# A nanobody against a Tepidimonas phage tail assembly chaperone

The target was the phage tail assembly chaperone protein (E, or 41 or 14) from Tepidimonas.

Target sequence: MDQQPATMAPQTVRVQLSSPIEINGAKVGYITMREPVWDDIIAARRNRTADEAERDVLLFASLTETPPEVIRRLPLRDVKRLQKAFDELSGEDFLP

Starting nanobody, numbered sequentially along the chain: QVQLQESGGGLVQAGGSLRLSCAASGTIRRLSIMGWYRQAPGKERELVAGIIADVYTDYADSVKGRFTISRDNAKNTVYLQMNSLKPEDTAVYYCAVRGVLWFSSGGGSDYWGQGTQVTVSS

This is the structural model for those sequences.
Amino acid sequence: MDQQPATMAPQTVRVQLSSPIEINGAKVGYITMREPVWDDIIAARRNRTADEAERDVLLFASLTETPPEVIRRLPLRDVKRLQKAFDELSGEDFLP
Amino acid sequence: QVQLQESGGGLVQAGGSLRLSCAASGTIRRLSIMGWYRQAPGKERELVAGIIADVYTDYADSVKGRFTISRDNAKNTVYLQMNSLKPEDTAVYYCAVRGVLWFSSGGGSDYWGQGTQVTVSS
Repeated sequence: MDQQPATMAPQTVRVQLSSPIEINGAKVGYITMREPVWDDIIAARRNRTADEAERDVLLFASLTETPPEVIRRLPLRDVKRLQKAFDELSGEDFLP
Repeated sequence: QVQLQESGGGLVQAGGSLRLSCAASGTIRRLSIMGWYRQAPGKERELVAGIIADVYTDYADSVKGRFTISRDNAKNTVYLQMNSLKPEDTAVYYCAVRGVLWFSSGGGSDYWGQGTQVTVSS
């Protein structure tokens, strides 16, 4: 009945950008977000010099392996796409 | 969607203790920050303590070692145990439920209680 082992690769989401960006001299039309884990959330909040908006930037930068300055310059509609990817990868889990 | 009700405030002598409770009704996402903020007269509202699920707590420097945040998941209730209280802790204390992403909460989707007064006398 089952045709595959239960083991699965880590989840990622490709985030299509509204316009290409330059990373390391190459133009790309998307960035890939990896599945967040608790350490990602914790690390972003331990930065005592960052305000709340900058904590989001640093979190996205880490999850997408993209420099924070590139994240800072994204159009807000692309930031919303990052937010949706984050939610998708985190799951709609609720407290009991 | 989410309603928050604080209780446990009051008047207490310096060096004393109080325990605040915040009961939440409604559905709370696991990836939420539940916490306590306070506002003294003439000051901005500030974070006192926050808890994310059962894995991370964050405290303002001024309360570390004196205050402890905890949660009872079965009752959907967050507590703030306040020990060694100082007059400087006098404020209205607000319970809040916020998303971990600031951009998600920037549209006014955070939930706040009505506040409970804590007064610490010399």

Every structure and every conclusion about binding here was predicted by computation, not measured.

## Contacts across the binding loops

The first mutant was T27Y/V55W/F103Y. The binder's Thr27 (CDR1) had touched the target's Phe94, Val55 (CDR2) its Trp38, and Phe103 (CDR3) its Asp56 and Val79. The predicted outcome for engagement of the target was a loss. Tyr27 moved to the target's Pro96, Tyr103 kept only a backbone hydrogen bond to Asp56, and neighbouring contacts with the target's Phe94 and Leu95 disappeared. The larger rings may have unsettled the fit.

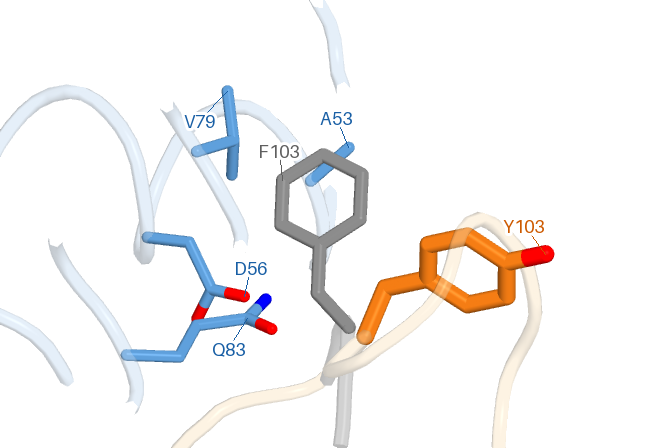
F103Y beside the target's Ala53, Asp56, Val79 and Gln83, with the old side chain gray, the new one orange and target residues blue. Here and below, any dashes link polar atoms that lie close in one sampled model; a bond that most other predictions lack is treated as absent in the text.

In R30I/W102Y/S104K, Arg30 had lain along the target's Asp93, Phe94 and Leu95, forming a salt bridge with Asp93. Trp102 had touched the target's Glu52, Ala53 and Asp56, while Ser104 grazed its Gln83. Given these swaps, the binder was predicted to bind better, and this became the working design. Ile30 kept a backbone hydrogen bond to Asp93, so the salt bridge seemed dispensable, and Tyr102 preserved the tryptophan's contacts. The binder's Arg98 now paired with Glu52 and its Ser105 met Gln83, suggesting a better seated CDR3.

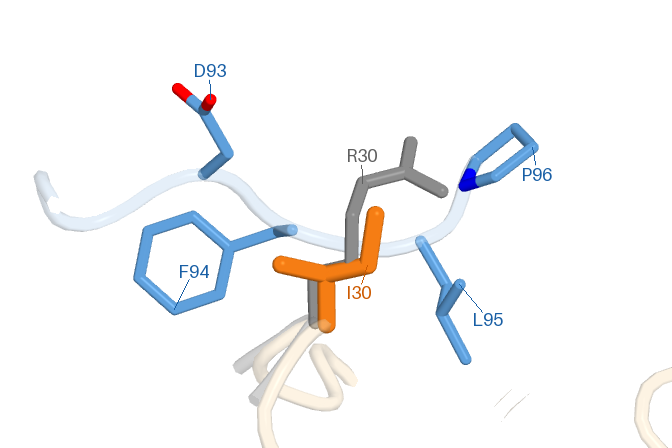
R30I beside the target's Asp93, Phe94, Leu95 and Pro96.

## The hydrophobic surface around the target's Trp38 and Phe86

L31E/Y56R/L101E replaced Leu31, which rested on the target's Trp38 and Phe86; Tyr56, on its Ile42, Arg45 and Arg46; and Leu101, on its Asp56, Phe60, Gln83 and Phe86. With these in place, the modelled binder fell far short of the working design. No reliable complex emerged. Burying carboxylates against aromatic rings is costly, and the new arginine would probably have faced the target's own arginines.

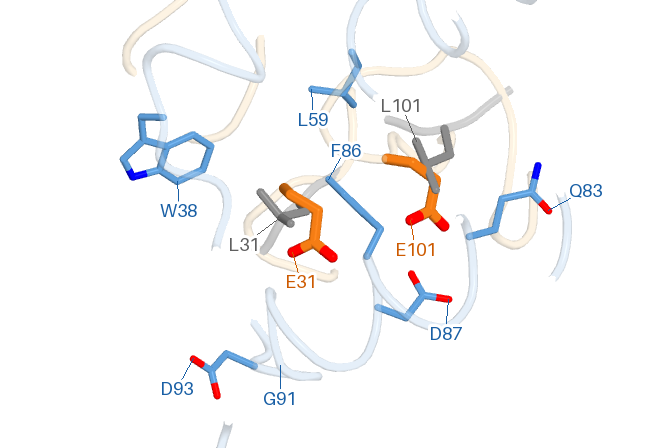
L31E and L101E laid onto the working design's pose, near the target's Trp38, Leu59, Gln83 and Phe86.

V100L/Y102M/S105G altered CDR3. Val100 had touched the target's Ile41 and Phe86, Tyr102 its Glu52, Ala53 and Asp56, and Ser105 its Gln83 and Asp87. The mutant's computed affinity was far lower than the working design's. Leu100 and Met102 kept the same partners, while Gly105 bonded to Gln83 through its backbone but lost the hydrogen bond to Asp87. These modest changes did not explain so large a drop.

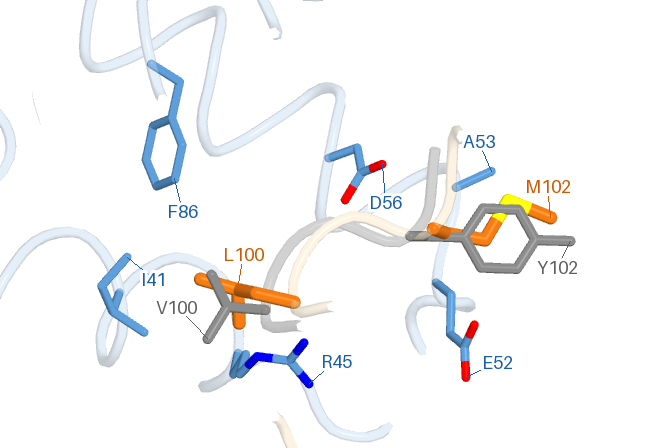
V100L and Y102M among the target's Ile41, Glu52, Ala53, Asp56 and Phe86.

## CDR1 and the target's C-terminal tail

In R29K/I33F/S105G, Arg29 had leaned on the target's Phe94, Ile33 had brushed its Arg45, and Ser105 had engaged its Gln83 and Asp87. Predicted affinity diminished relative to the working design. Phe33 settled against Arg45, but Lys29 shifted to the target's Glu92 and Asp93, and Gly105 made no lasting contact. The binder's Ile30 also lost its backbone bond to Asp93, so the tail was probably held less securely.

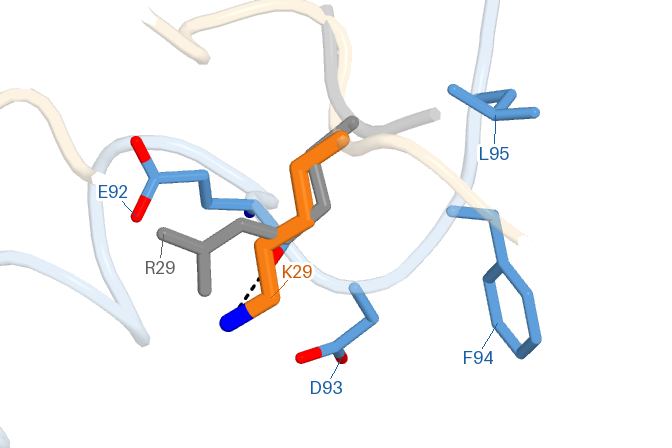
R29K beside the target's Glu92, Asp93, Phe94 and Leu95.

I30V/A53F/V100G changed Ile30, against the target's Asp93 and Leu95; Ala53, against its Trp38; and Val100, against its Ile41 and Phe86. The computed effect on binding was a large reduction, and the binder could not be placed with confidence. Valine and glycine removed nonpolar surface, while phenylalanine may have been too large for the space beside Trp38.

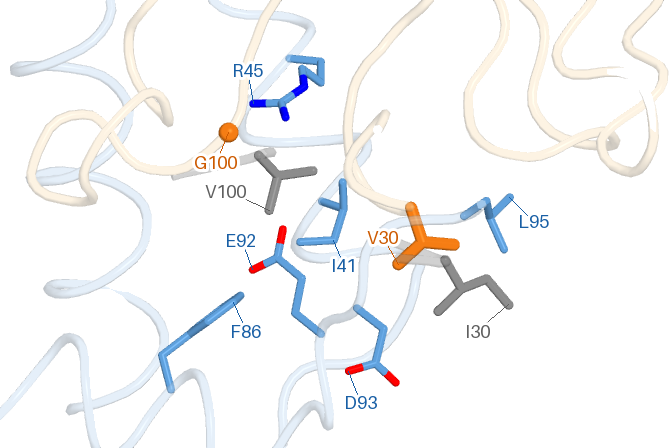
I30V and V100G near the target's Ile41, Phe86, Asp93 and Leu95.

## Side chains facing the target's helices

L31A/A53L/L101V involved Leu31 and Ala53, both on the target's Trp38, and Leu101, which shared its Phe86 with Leu31. The predicted outcome for target engagement was a loss. Ala31 only grazed Trp38, Leu53 left it and brushed the target's Leu95, and Val101 kept Phe60 and Phe86 but no longer reached Asp56 or Gln83. Shortening both leucines probably left this surface poorly covered.

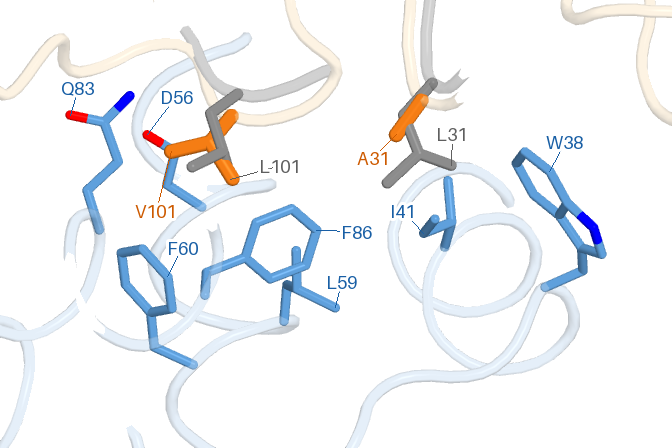
L101V and L31A with the target's Trp38, Asp56, Phe60, Gln83 and Phe86.

In I28Y/A53Y/Y102R, Ile28 had held the target's Leu95 through packing and a backbone hydrogen bond. Ala53 had touched the target's Trp38, and Tyr102 its Glu52, Ala53 and Asp56. Given these swaps, the binder was expected to bind far worse, and no dependable pose was found. Arginine might have suited the nearby acids, but any benefit was perhaps outweighed by crowding from the tyrosines.

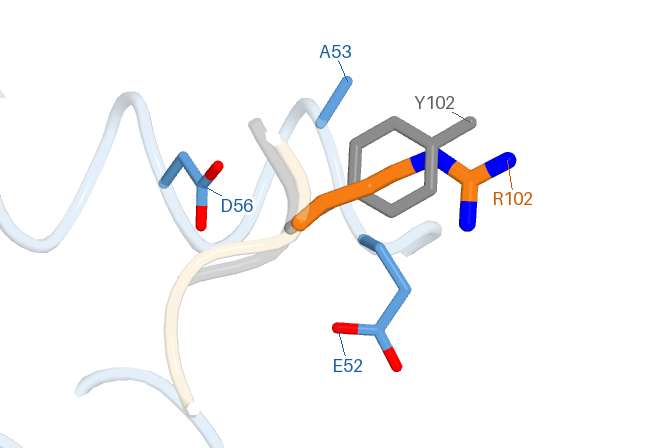
Y102R near the target's Glu52, Ala53 and Asp56.

R29I/L101I/S105K replaced Arg29, on the target's Phe94; Leu101, on its Asp56, Phe60, Gln83 and Phe86; and Ser105, by its Gln83 and Asp87. So altered, the modelled binder badly underperformed the working design, and its placement was uncertain. Isoleucine branches closer to the backbone than leucine and may have fitted position 101 poorly, although either other swap could have been responsible.

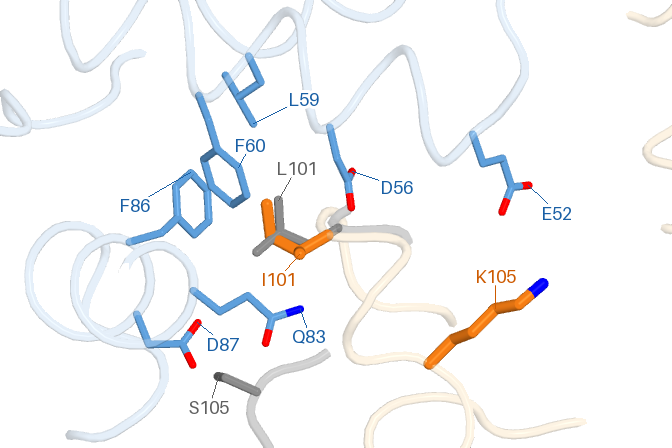
L101I and S105K near the target's Asp56, Phe60, Gln83, Phe86 and Asp87.

## Where the target's tail meets Trp38

In R29N/L31N/I52M, Arg29 had touched the target's Phe94, Leu31 its Trp38 and Phe86, and Ile52 its Trp38. Computed affinity was far lower than the working design's. Met52 stayed on Trp38, but Asn31 moved to Phe94, and Asn29 hydrogen-bonded to the backbone of the target's Asp93 and Leu95. The binder's Ile28 lost its hold on Leu95. The new polar bonds apparently could not compensate for a rearranged tail and lost hydrophobic packing.

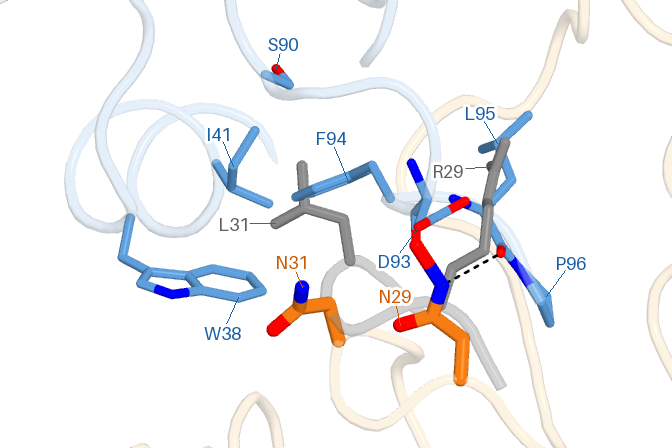
R29N and L31N near the target's Trp38, Asp93, Phe94, Leu95 and Pro96.

I30M/M34L/D58E changed Ile30, which touched the target's Asp93 and Leu95, along with Met34 and Asp58, which had no persistent partners. Predicted affinity improved, and this mutant became the working design. Met30 kept the backbone bond and also reached the target's Trp38 and Phe94, Leu34 met its Leu95, and the longer Glu58 formed a salt bridge with its Arg45. The binder's Arg29 now paired with the target's Glu92, and framework Arg71 bonded to the backbone of its Pro96. Flexible methionine plausibly helped join tail and helix contacts, though no swap was tested alone.

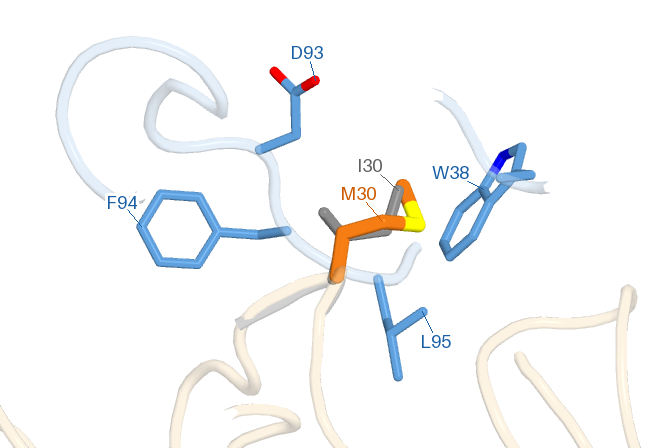
I30M among the target's Trp38, Asp93, Phe94 and Leu95.

In L31M/I33E/S105Y, Leu31 had rested on the target's Trp38 and Phe86, Ile33 on its Arg45, and Ser105 on its Gln83. The predicted effect on binding was a large reduction. Glu33 gained a salt bridge with Arg45, and Tyr105 reached the target's Leu76, Val79 and Lys80. However, Met31 traded Phe86 for the target's Ser90, and the binder's Arg29 and Met30 both left Phe94. These losses likely mattered more than the gains.

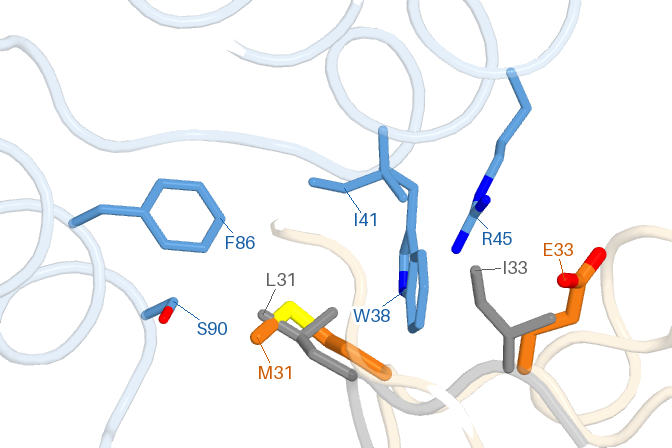
L31M and I33E with the target's Trp38, Ile41, Arg45, Phe86 and Ser90.

R29L/L31I/L34Y replaced Arg29, which engaged the target's Glu92 and Phe94; Leu31, on its Trp38 and Phe86; and Leu34, on its Leu95. The computed outcome for engagement was a heavy loss. Leu29 could form no salt bridge and only skimmed the tail, Ile31 kept Trp38 alone, and Tyr34 found no stable partner. The binder's Arg71 released the tail, and its Arg98 approached the target's like-charged Arg45. Weaker packing and repulsion may both have contributed.

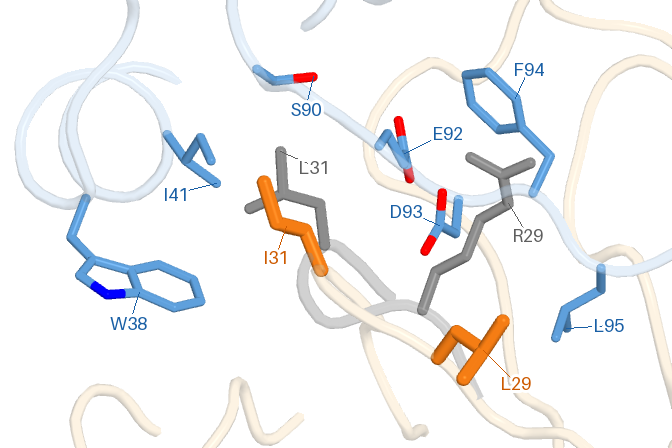
R29L and L31I near the target's Trp38, Glu92, Asp93, Phe94 and Leu95.

## CDR3 along the target's Asp56

In L31Q/L101F/Y102F, Leu31 had touched the target's Trp38 and Phe86, Leu101 its Asp56, Phe60, Gln83 and Phe86, and Tyr102 its Glu52, Ala53 and Asp56. Given these swaps, the binder was predicted to bind worse. Both phenylalanines preserved their predecessors' contacts, but Gln31 exchanged Phe86 for the target's Ile41. The binder's Arg29 switched from the target's Glu92 to Asp87, and Met30 left Phe94, pointing to CDR1 as the likelier cause.

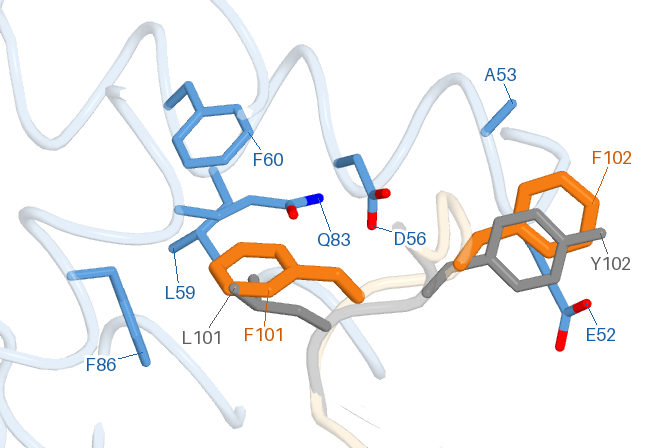
L101F and Y102F among the target's Glu52, Ala53, Asp56, Phe60, Gln83 and Phe86.

I52V/V100T/Y102N changed Ile52, on the target's Trp38 and Arg45; Val100, on its Ile41 and Phe86; and Tyr102, along its Glu52, Ala53 and Asp56. With these in place, the modelled binder fell far below the working design and adopted no trustworthy pose. Each swap reduced nonpolar surface, and threonine probably put a hydroxyl into hydrophobic surroundings.

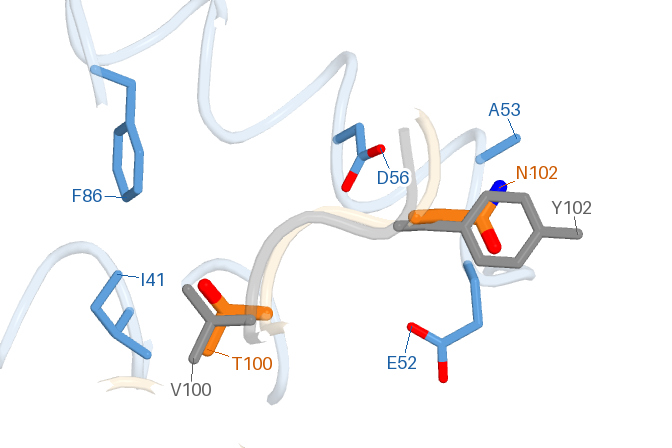
Y102N and V100T near the target's Ile41, Glu52, Ala53, Asp56 and Phe86.

In V55W/F103K/K104R, Val55 had touched the target's Trp38 and Ile42. Phe103 had rested on the target's Ala53, with backbone bonds to its Asp56 and Gln83, and Lys104 had grazed Gln83. Computed affinity was lower than the working design's. Lys103 gave up those contacts for a salt bridge with the target's Asp87, and Arg104 made no lasting contact. Trp55 kept its partners but may have displaced the binder's Tyr56, which lost the target's Arg45 and Arg46.

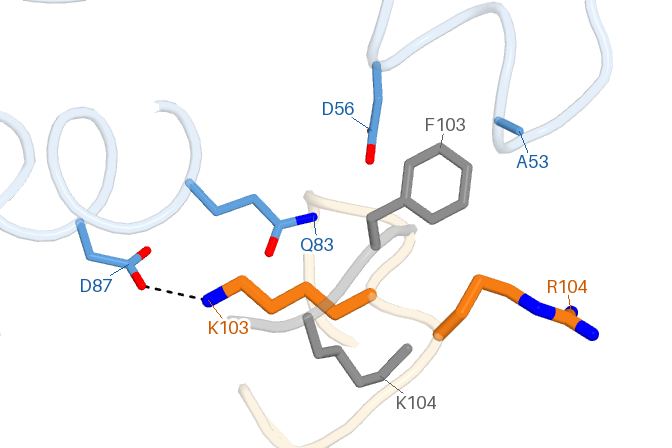
F103K and K104R near the target's Ala53, Asp56, Gln83 and Asp87.

## The whole interface

The best design carried R30M/M34L/D58E/W102Y/S104K. It was predicted to bind far better than the starting nanobody, with a confidently modelled interface.

Final sequence: QVQLQESGGGLVQAGGSLRLSCAASGTIRMLSILGWYRQAPGKERELVAGIIADVYTEYADSVKGRFTISRDNAKNTVYLQMNSLKPEDTAVYYCAVRGVLYFKSGGGSDYWGQGTQVTVSS

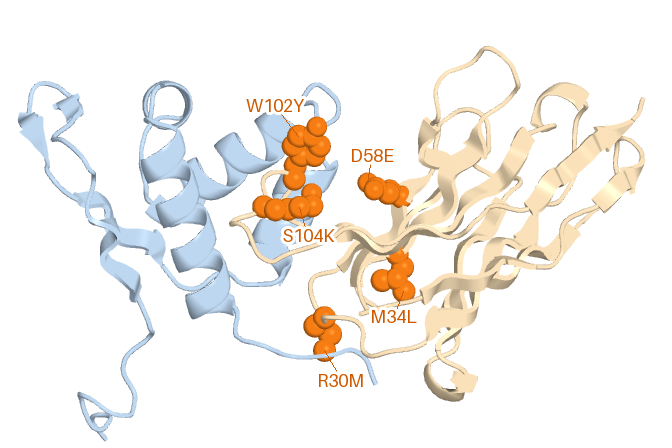
The final complex, with the target pale blue, the binder pale orange and side chains that differ from the start as orange spheres.

Because swaps always came in groups, preferences at single positions remained inferences. The predictions favored nonpolar cover for the target's Trp38, Ile41, Phe60 and Phe86, supplied by the binder's Leu31, Ile52, Val100 and Leu101, with small Ala53 and Val55 alongside. Every mutant that replaced Leu31 fared worse, and wherever a pose could be read, the replacement had lost Phe86.

For the target's tail, the predictions favored backbone hydrogen bonds from binder positions 28 and 30, methionine at 30, leucine at 34, and arginines at 29 and 71. Toward the target's Arg45, they favored Tyr56 and an acidic Glu58. In CDR3, they favored aromatic residues at 102 and 103, with backbones bonded to the target's Asp56, and serine at 105.

They disfavored charged, polar or shortened side chains on the hydrophobic surface, added bulk at binder positions 53 and 55, and new salt bridges gained at the expense of existing packing and backbone bonds.